Side-chain swaps in a minibinder against an actinomycete sugar phosphate isomerase

The target, a sugar phosphate isomerase from Actinomycetes or possibly one domain of it, had the sequence MLLWDQELAPVREELPAIPAPQRLALAMAAMEWTRDAMGRIETPEVRDYLDRALTAGRDAVSAGRDRIELSDETLDEYEDVLDLADEPGASHLLSAVLACADAPEGLTGEVLYGVLSFCYEGLLDRAELPEWTVEAERANARCVETIAVQKRLVQDALTPAGGSG

The starting design, a minibinder of 66 residues, had the sequence QRPSEKERIKTFRKFLMLLAFRGYRVQKELKDVDDDDDEEVIAIRAALLKLWLEVYRELRDLVTED

The site was a largely helical surface on which hydrophobic residues, including the target's Leu82, Leu98, Val111 and Phe118, lay among many acidic ones. The binder's first helix ran along the target's Leu75 to Ser95, while its second reached from the target's Pro104 loop past Phe118 to Glu121 and Trp132. All structures and outcomes described here reflect how a predictive model saw the interface, and none was measured in the laboratory. Each variant was made from, and compared with, the best design up to that point, called the template.

The first variant combined Arg13Ile, Phe21Leu and Arg60Glu, and was a poorer predicted binder. It could not be placed on the target with confidence. In the template, Arg13 had hydrogen-bonded to the target's Ser91, Phe21 had rested against its Leu75, Tyr78, Glu79 and Leu98, and Arg60 had formed salt bridges with its Asp5 and Glu121. A glutamate facing those carboxylates would probably be repelled, although any of the swaps could have contributed.

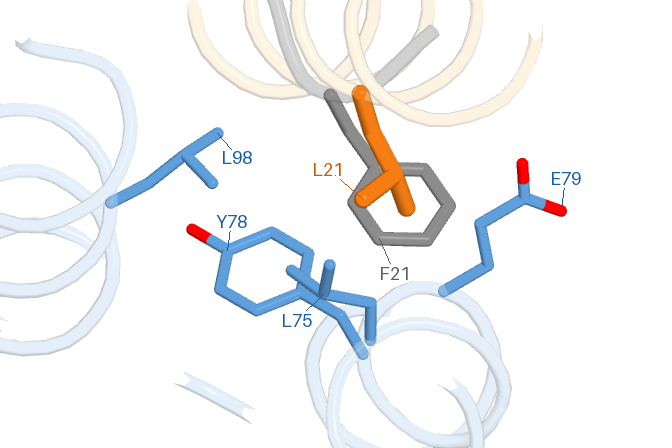
Phe21Leu is shown beside the target's Leu75, Tyr78, Glu79 and Leu98, with the old side chain gray, the new one orange and target residues blue. These views use one predicted model apiece and draw its polar contacts as dashes; the text goes by what most predictions agree on, which may be fewer bonds.

With Leu18Met, Tyr24Phe and Thr64Val, predicted binding was essentially unchanged. Met18 kept the contact with the target's Leu82 but lost Glu79, Phe24 exchanged the target's Leu75 for Leu98 while staying against Asp102, and Val64 met the target's Trp132 as threonine had. These conservative swaps appeared to rearrange the packing without adding to it.

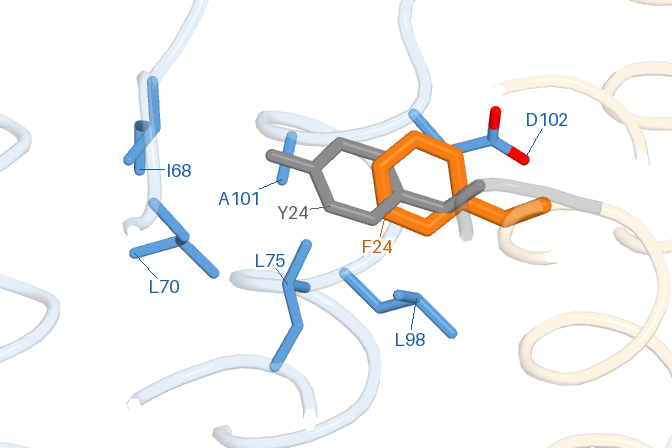
Tyr24Phe is shown with nearby target residues, including Leu75, Leu98 and Asp102.

Trp52Phe, Tyr56Lys and Arg60Ser together reduced predicted binding, and no reliable pose emerged. Trp52 and Tyr56 had both leaned on the target's Phe118, and Tyr56 had hydrogen-bonded to its His92 and Glu121. The variant gave up aromatic surface and the charge of Arg60 at once, so the two losses could not be separated.

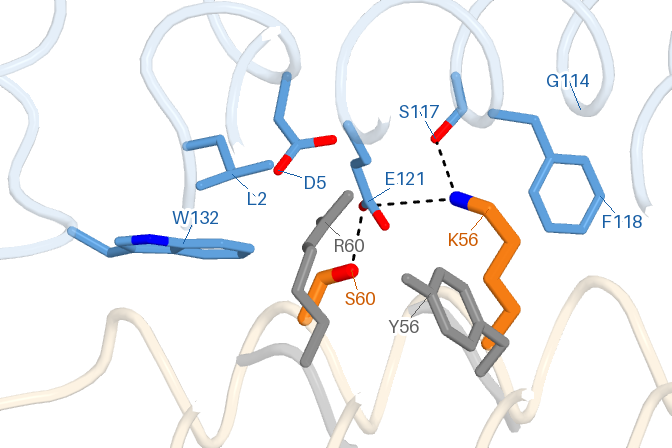
Tyr56Lys and Arg60Ser are shown near the target's Asp5, Phe118, Glu121 and Trp132.

The modelled interface deteriorated with Lys28Glu, Ala46Asp and Arg60Met, again leaving the binding mode uncertain. Lys28 had paired with the target's Asp72, Ala46 had touched its Glu105, and Arg60 had paired with its Asp5 and Glu121. Each swap made the binder more negative opposite an acidic residue, a plausible shared cause.

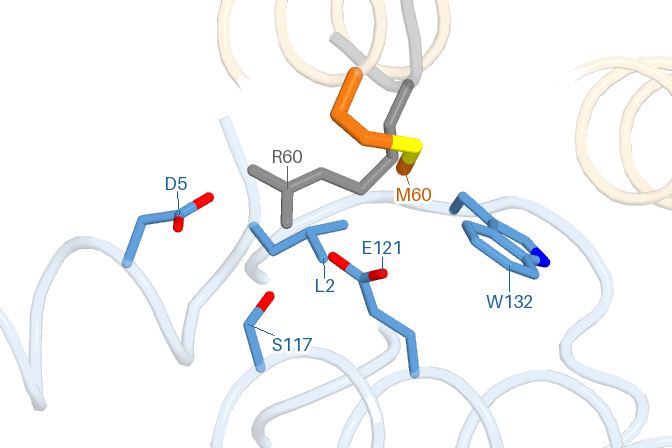
Arg60Met is shown among the target's Leu2, Asp5, Ser117, Glu121 and Trp132.

Lys10Arg made no appreciable difference to predicted binding. The lysine had only grazed the target's Asp86, and the arginine found no lasting partner, as might be expected when one basic residue replaces another at the margin of an interface.

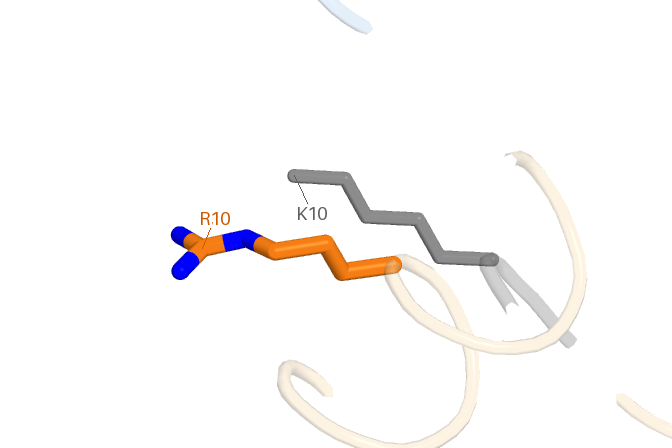
Lys10Arg is shown with the old binder laid onto the new pose and no target residue near enough to draw.

Leu53Phe was level with the template by the score. Leucine had touched the target's Phe118, whereas the ring also reached its Ala99, Val111 and Gly114. This hydrophobic patch seemed to have room for a larger side chain, but the extra contact brought no advantage.

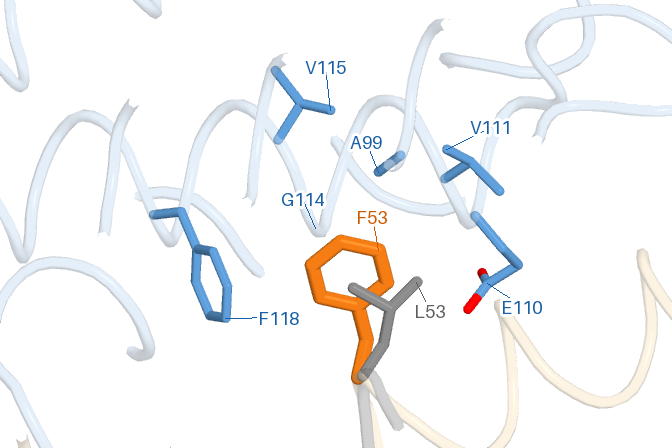
Leu53Phe is shown among target residues including Ala99, Val111, Gly114 and Phe118.

Tyr56Gly left predicted binding about where it was. Glycine lost the tyrosine's hydrogen bonds to the target's His92 and Glu121 and its packing against Phe118. Meanwhile, the binder's Lys10 and Arg13 gained salt bridges to the target's Asp125 and Glu121, respectively, which may have compensated. A well-connected side chain was thus dispensable in this template.

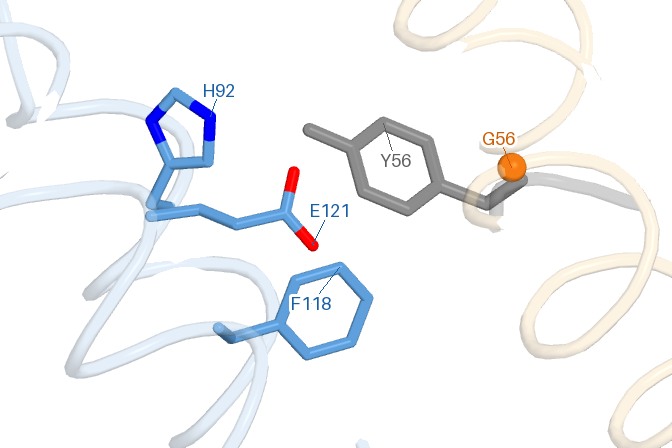
Tyr56Gly is shown beside the target's His92, Phe118 and Glu121.

Met17Lys was predicted to boost binding greatly, and this variant became the template. Methionine had lain against the target's Leu82, Ser91 and Ser95. In a shifted pose, lysine kept the Leu82 contact, hydrogen-bonded to the backbone of the target's Leu82 and Asp83, and formed a salt bridge with its Asp86. The binder's Lys14 gave up similar bonds to Leu82 and Asp86. Carbonyls at the end of a helix are good partners for an ammonium group, and position 17 probably delivered one more favorably than position 14 had.

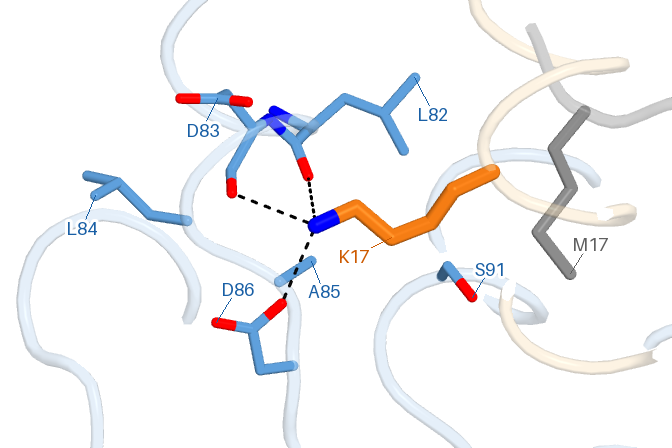
Met17Lys is shown near the target's Leu82, Asp83, Ala85 and Asp86, with the old binder laid onto the new pose.

Ile42Lys gave a poorer predicted binder. Isoleucine had brushed the target's Pro104 and Glu105, and lysine settled against Pro104 without forming a salt bridge to the glutamate. Farther away, the binder's Ala20 lost the target's Leu82 and Tyr24 gained a hydrogen bond to its Asp76. These modest changes did not clearly explain the decline.

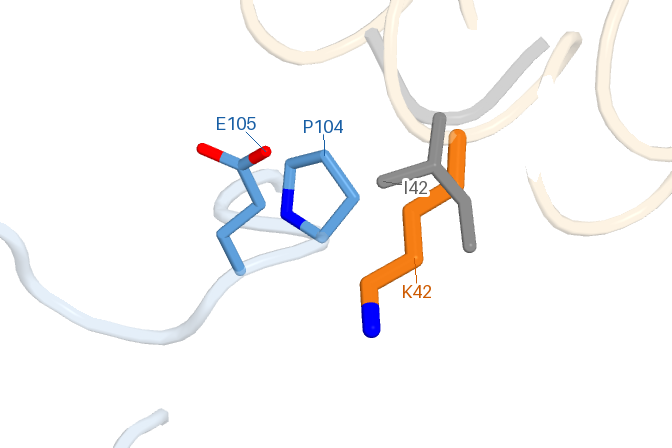
Ile42Lys is shown beside the target's Pro104 and Glu105.

After Glu5Leu, the modelled interface was neither better nor worse. The binder's glutamate had sat near the like charge of the target's Glu131 while hydrogen-bonding to the backbone of its Trp132. Leucine stayed against Glu131 and removed both the repulsion and the bond, effects that may have cancelled.

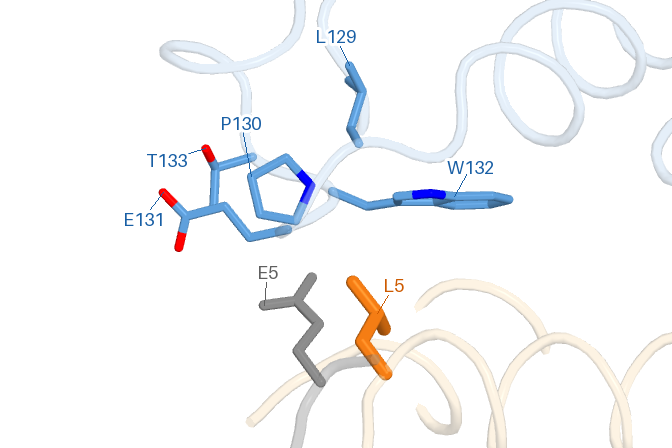
Glu5Leu is shown beside the target's Leu129 to Thr133, including Glu131 and Trp132.

Leu49Glu was predicted to diminish binding severely, and the model no longer settled on a pose. Leucine had nestled against the target's Ala99, Ala103 and Val111. These nonpolar side chains offer a carboxylate nothing in return for the water it must shed, and the target's acidic Asp102 lay close by. Because the swap was made alone, it gave direct evidence against a negative charge here.

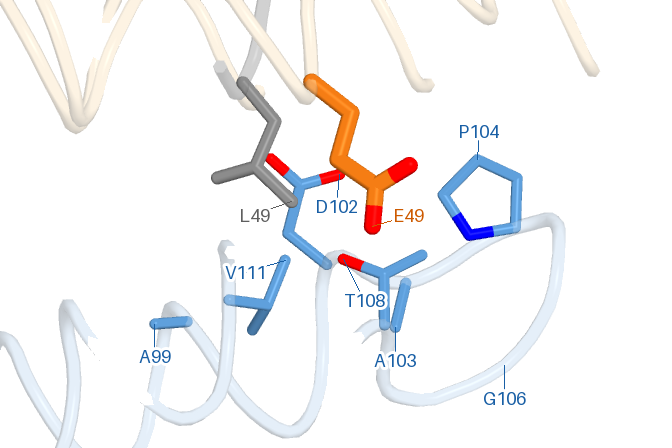
Leu49Glu is shown among target residues including Ala99, Asp102, Ala103 and Val111.

Predicted binding held steady with Arg25Tyr. Arginine had formed a salt bridge with the target's Glu79, whereas tyrosine made no persistent contact. The ion pair apparently contributed little, as is common when such pairs remain exposed to water.

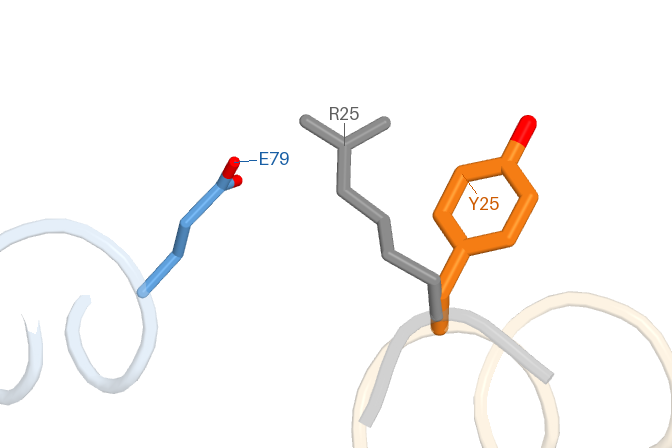
Arg25Tyr is shown near the target's Glu79.

Glu5Gln, Phe21Arg and Ala46Glu together improved the modelled interface markedly, and all were carried into the next template. Gln5 kept the hydrogen bond to the backbone of the target's Trp132 without bringing a negative charge near its Glu131. Since the pose shift, Phe21 had faced the target's Glu79, Leu82 and Asp83, and arginine now formed salt bridges with both acids. Glu46 touched the target's Pro104, where alanine had touched Glu105. Arg21 offered the most obvious chemical gain, but its share was not isolated.

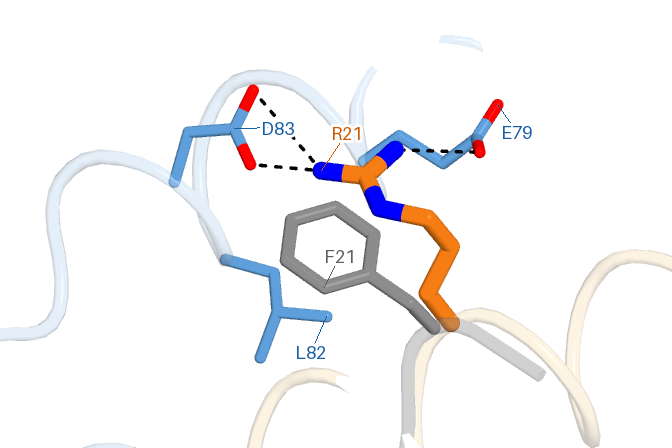
Phe21Arg is shown beside the target's Glu79, Leu82 and Asp83.

The variant with Leu53Trp, Tyr56Trp and Arg60Tyr was far inferior by the score and had no dependable placement. Leu53 had contacted the target's Val111 and Phe118, Tyr56 its His92, Phe118 and Glu121, and Arg60 its Asp5 and Glu121. Larger rings on successive helical turns may have crowded the surface, and the salt bridges of Arg60 were sacrificed as well.

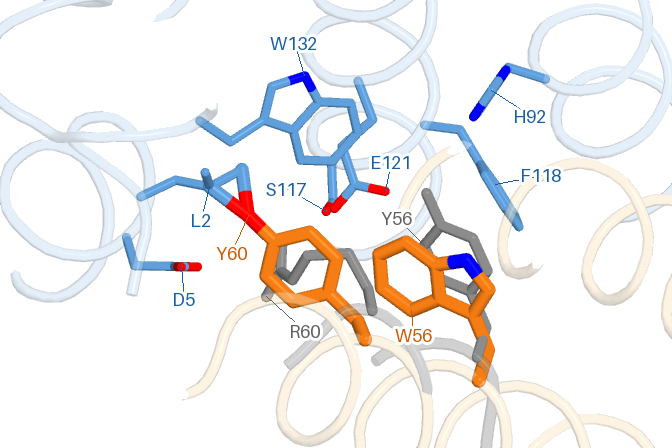
Arg60Tyr and Tyr56Trp are shown among target residues including Asp5, His92, Phe118 and Glu121.

Arg8Lys reduced predicted binding. Neither side chain engaged the target consistently, so direct contacts did not account for the result. The binder's Gln5 lost its hold on the target's Trp132 and Arg13 its packing against the target's Asp125, while salt bridges appeared elsewhere, suggesting an indirect effect.

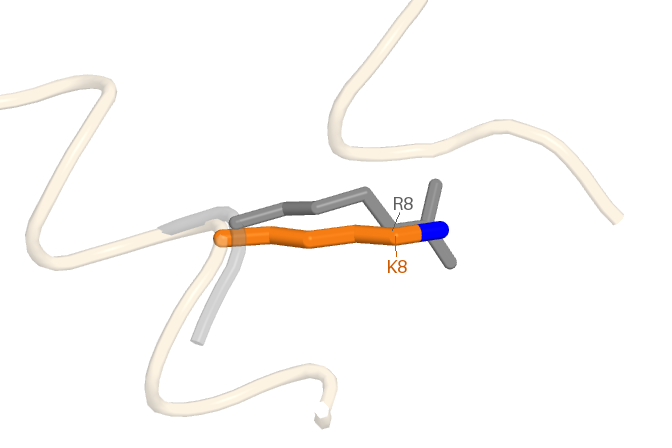
Arg8Lys is shown with no target residue close enough to be drawn.

Asp61Asn had no clear effect on predicted binding. The binder's aspartate had been close to the target's Asp5, and the neutral asparagine only skimmed that residue and the target's Met1. The repulsion it removed had presumably been weak.

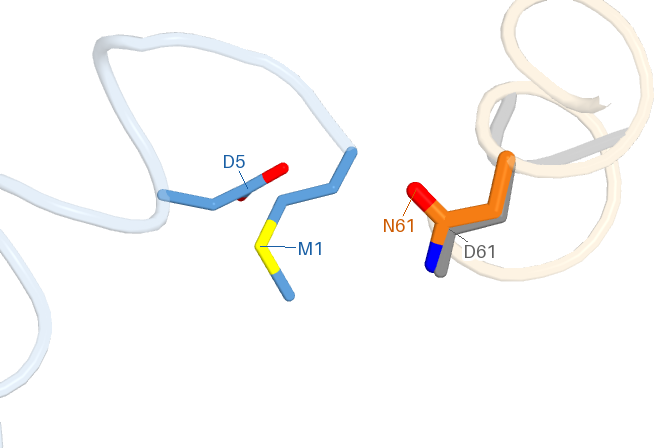
Asp61Asn is shown near the target's Met1 and Asp5.

Phe12Val produced a better predicted binder and was kept in the template. Both side chains touched the target's Trp132. With valine, the binder's Leu16 gained the target's Phe118, Leu49 its Ala99 and Lys50 its Glu110, although Gln5 let go of Trp132. The smaller side chain may have allowed the helices to seat more closely on the hydrophobic patch.

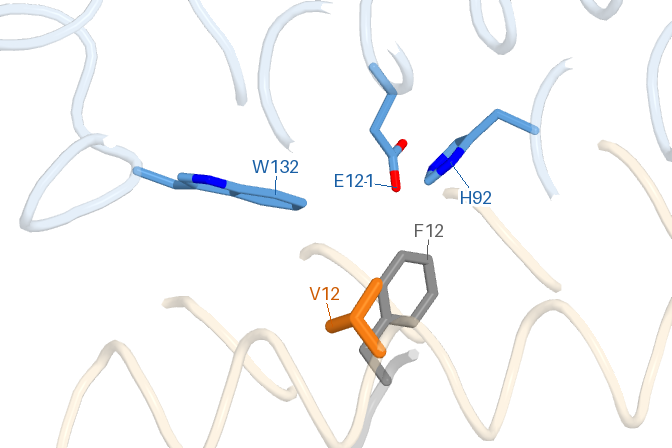
Phe12Val is shown near the target's His92, Glu121 and Trp132.

Gly23Asn, Ile42Lys and Asp66Ala together left predicted binding much the same. Asn23 hydrogen-bonded to the target's Asp102, which glycine had scarcely reached, Lys42 touched the target's Pro104 and Glu105 as isoleucine had, and position 66 stayed clear of the target. The earlier cost of Ile42Lys was either offset by the other swaps or absent in this template.

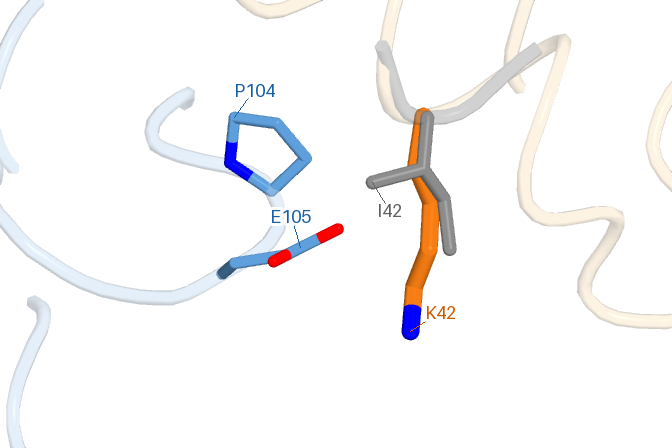
Ile42Lys is shown with the target's Pro104 and Glu105.

Gln5Val, Glu46Ala and Tyr56His yielded a comparable predicted binder. Val5 remained against the target's Glu131, Ala46 returned from the target's Pro104 to Glu105, and His56 reproduced the tyrosine's packing against the target's Phe118 and its hydrogen bond to Glu121. That Gln5 and Glu46 could both be replaced pointed, indirectly, to Arg21 as the main source of their earlier joint gain.

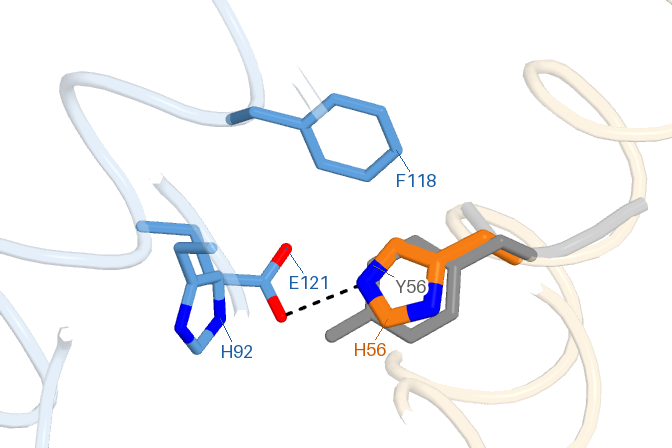
Tyr56His is shown beside the target's His92, Phe118 and Glu121.

The best design overall was therefore the template carrying Glu5Gln, Phe12Val, Met17Lys, Phe21Arg and Ala46Glu. It was a far better predicted binder than the starting design, with a confidently modelled interface, and its sequence was QRPSQKERIKTVRKFLKLLARRGYRVQKELKDVDDDDDEEVIAIREALLKLWLEVYRELRDLVTED

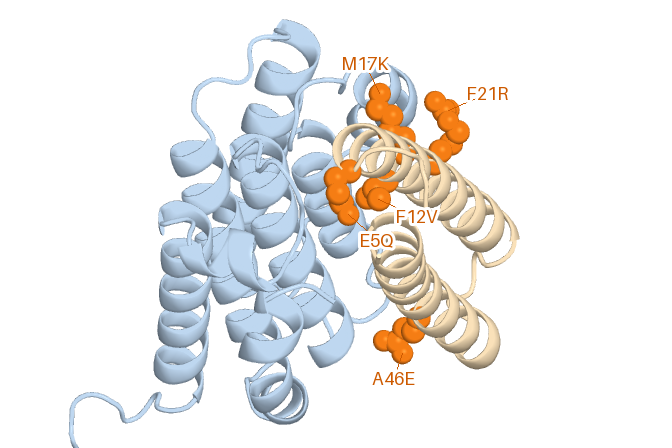
The final complex is shown with the target pale blue, the binder pale orange and the side chains that differ from the start as orange spheres.

Taken together, the predictions favored a binder that set well-placed positive charges around a hydrophobic center. On the first helix, the strongest case was for lysine at position 17, reaching the target's Asp86 and the backbone of its Leu82, Asp83 and Ala85. Arginine at 21, bridging the target's Glu79 and Asp83, was supported less directly, and valine was preferred to phenylalanine at 12, beside the target's Trp132. On the second helix, the predictions favored a nonpolar leucine at 49 against the target's Ala99, Ala103 and Val111, and accepted leucine or phenylalanine at 53 against its Phe118. Arginine at 60, paired with the target's Asp5 and Glu121, appeared worth keeping, since every variant lacking it lost its pose, although each also carried other swaps.

The predictions weighed most clearly against a carboxylate at position 49. They also discouraged combined swaps that turned acidic side chains toward the target's acids or massed large rings at 53, 56 and 60, and gave some reason to retain Arg8 and Ile42. Positions 5, 10, 25 and 61 tolerated substitution, as did 56 with glycine or histidine. Additional contacts or positive charge were not enough in themselves, and the large predicted gains came with a basic side chain that met several of the target's oxygen atoms at once.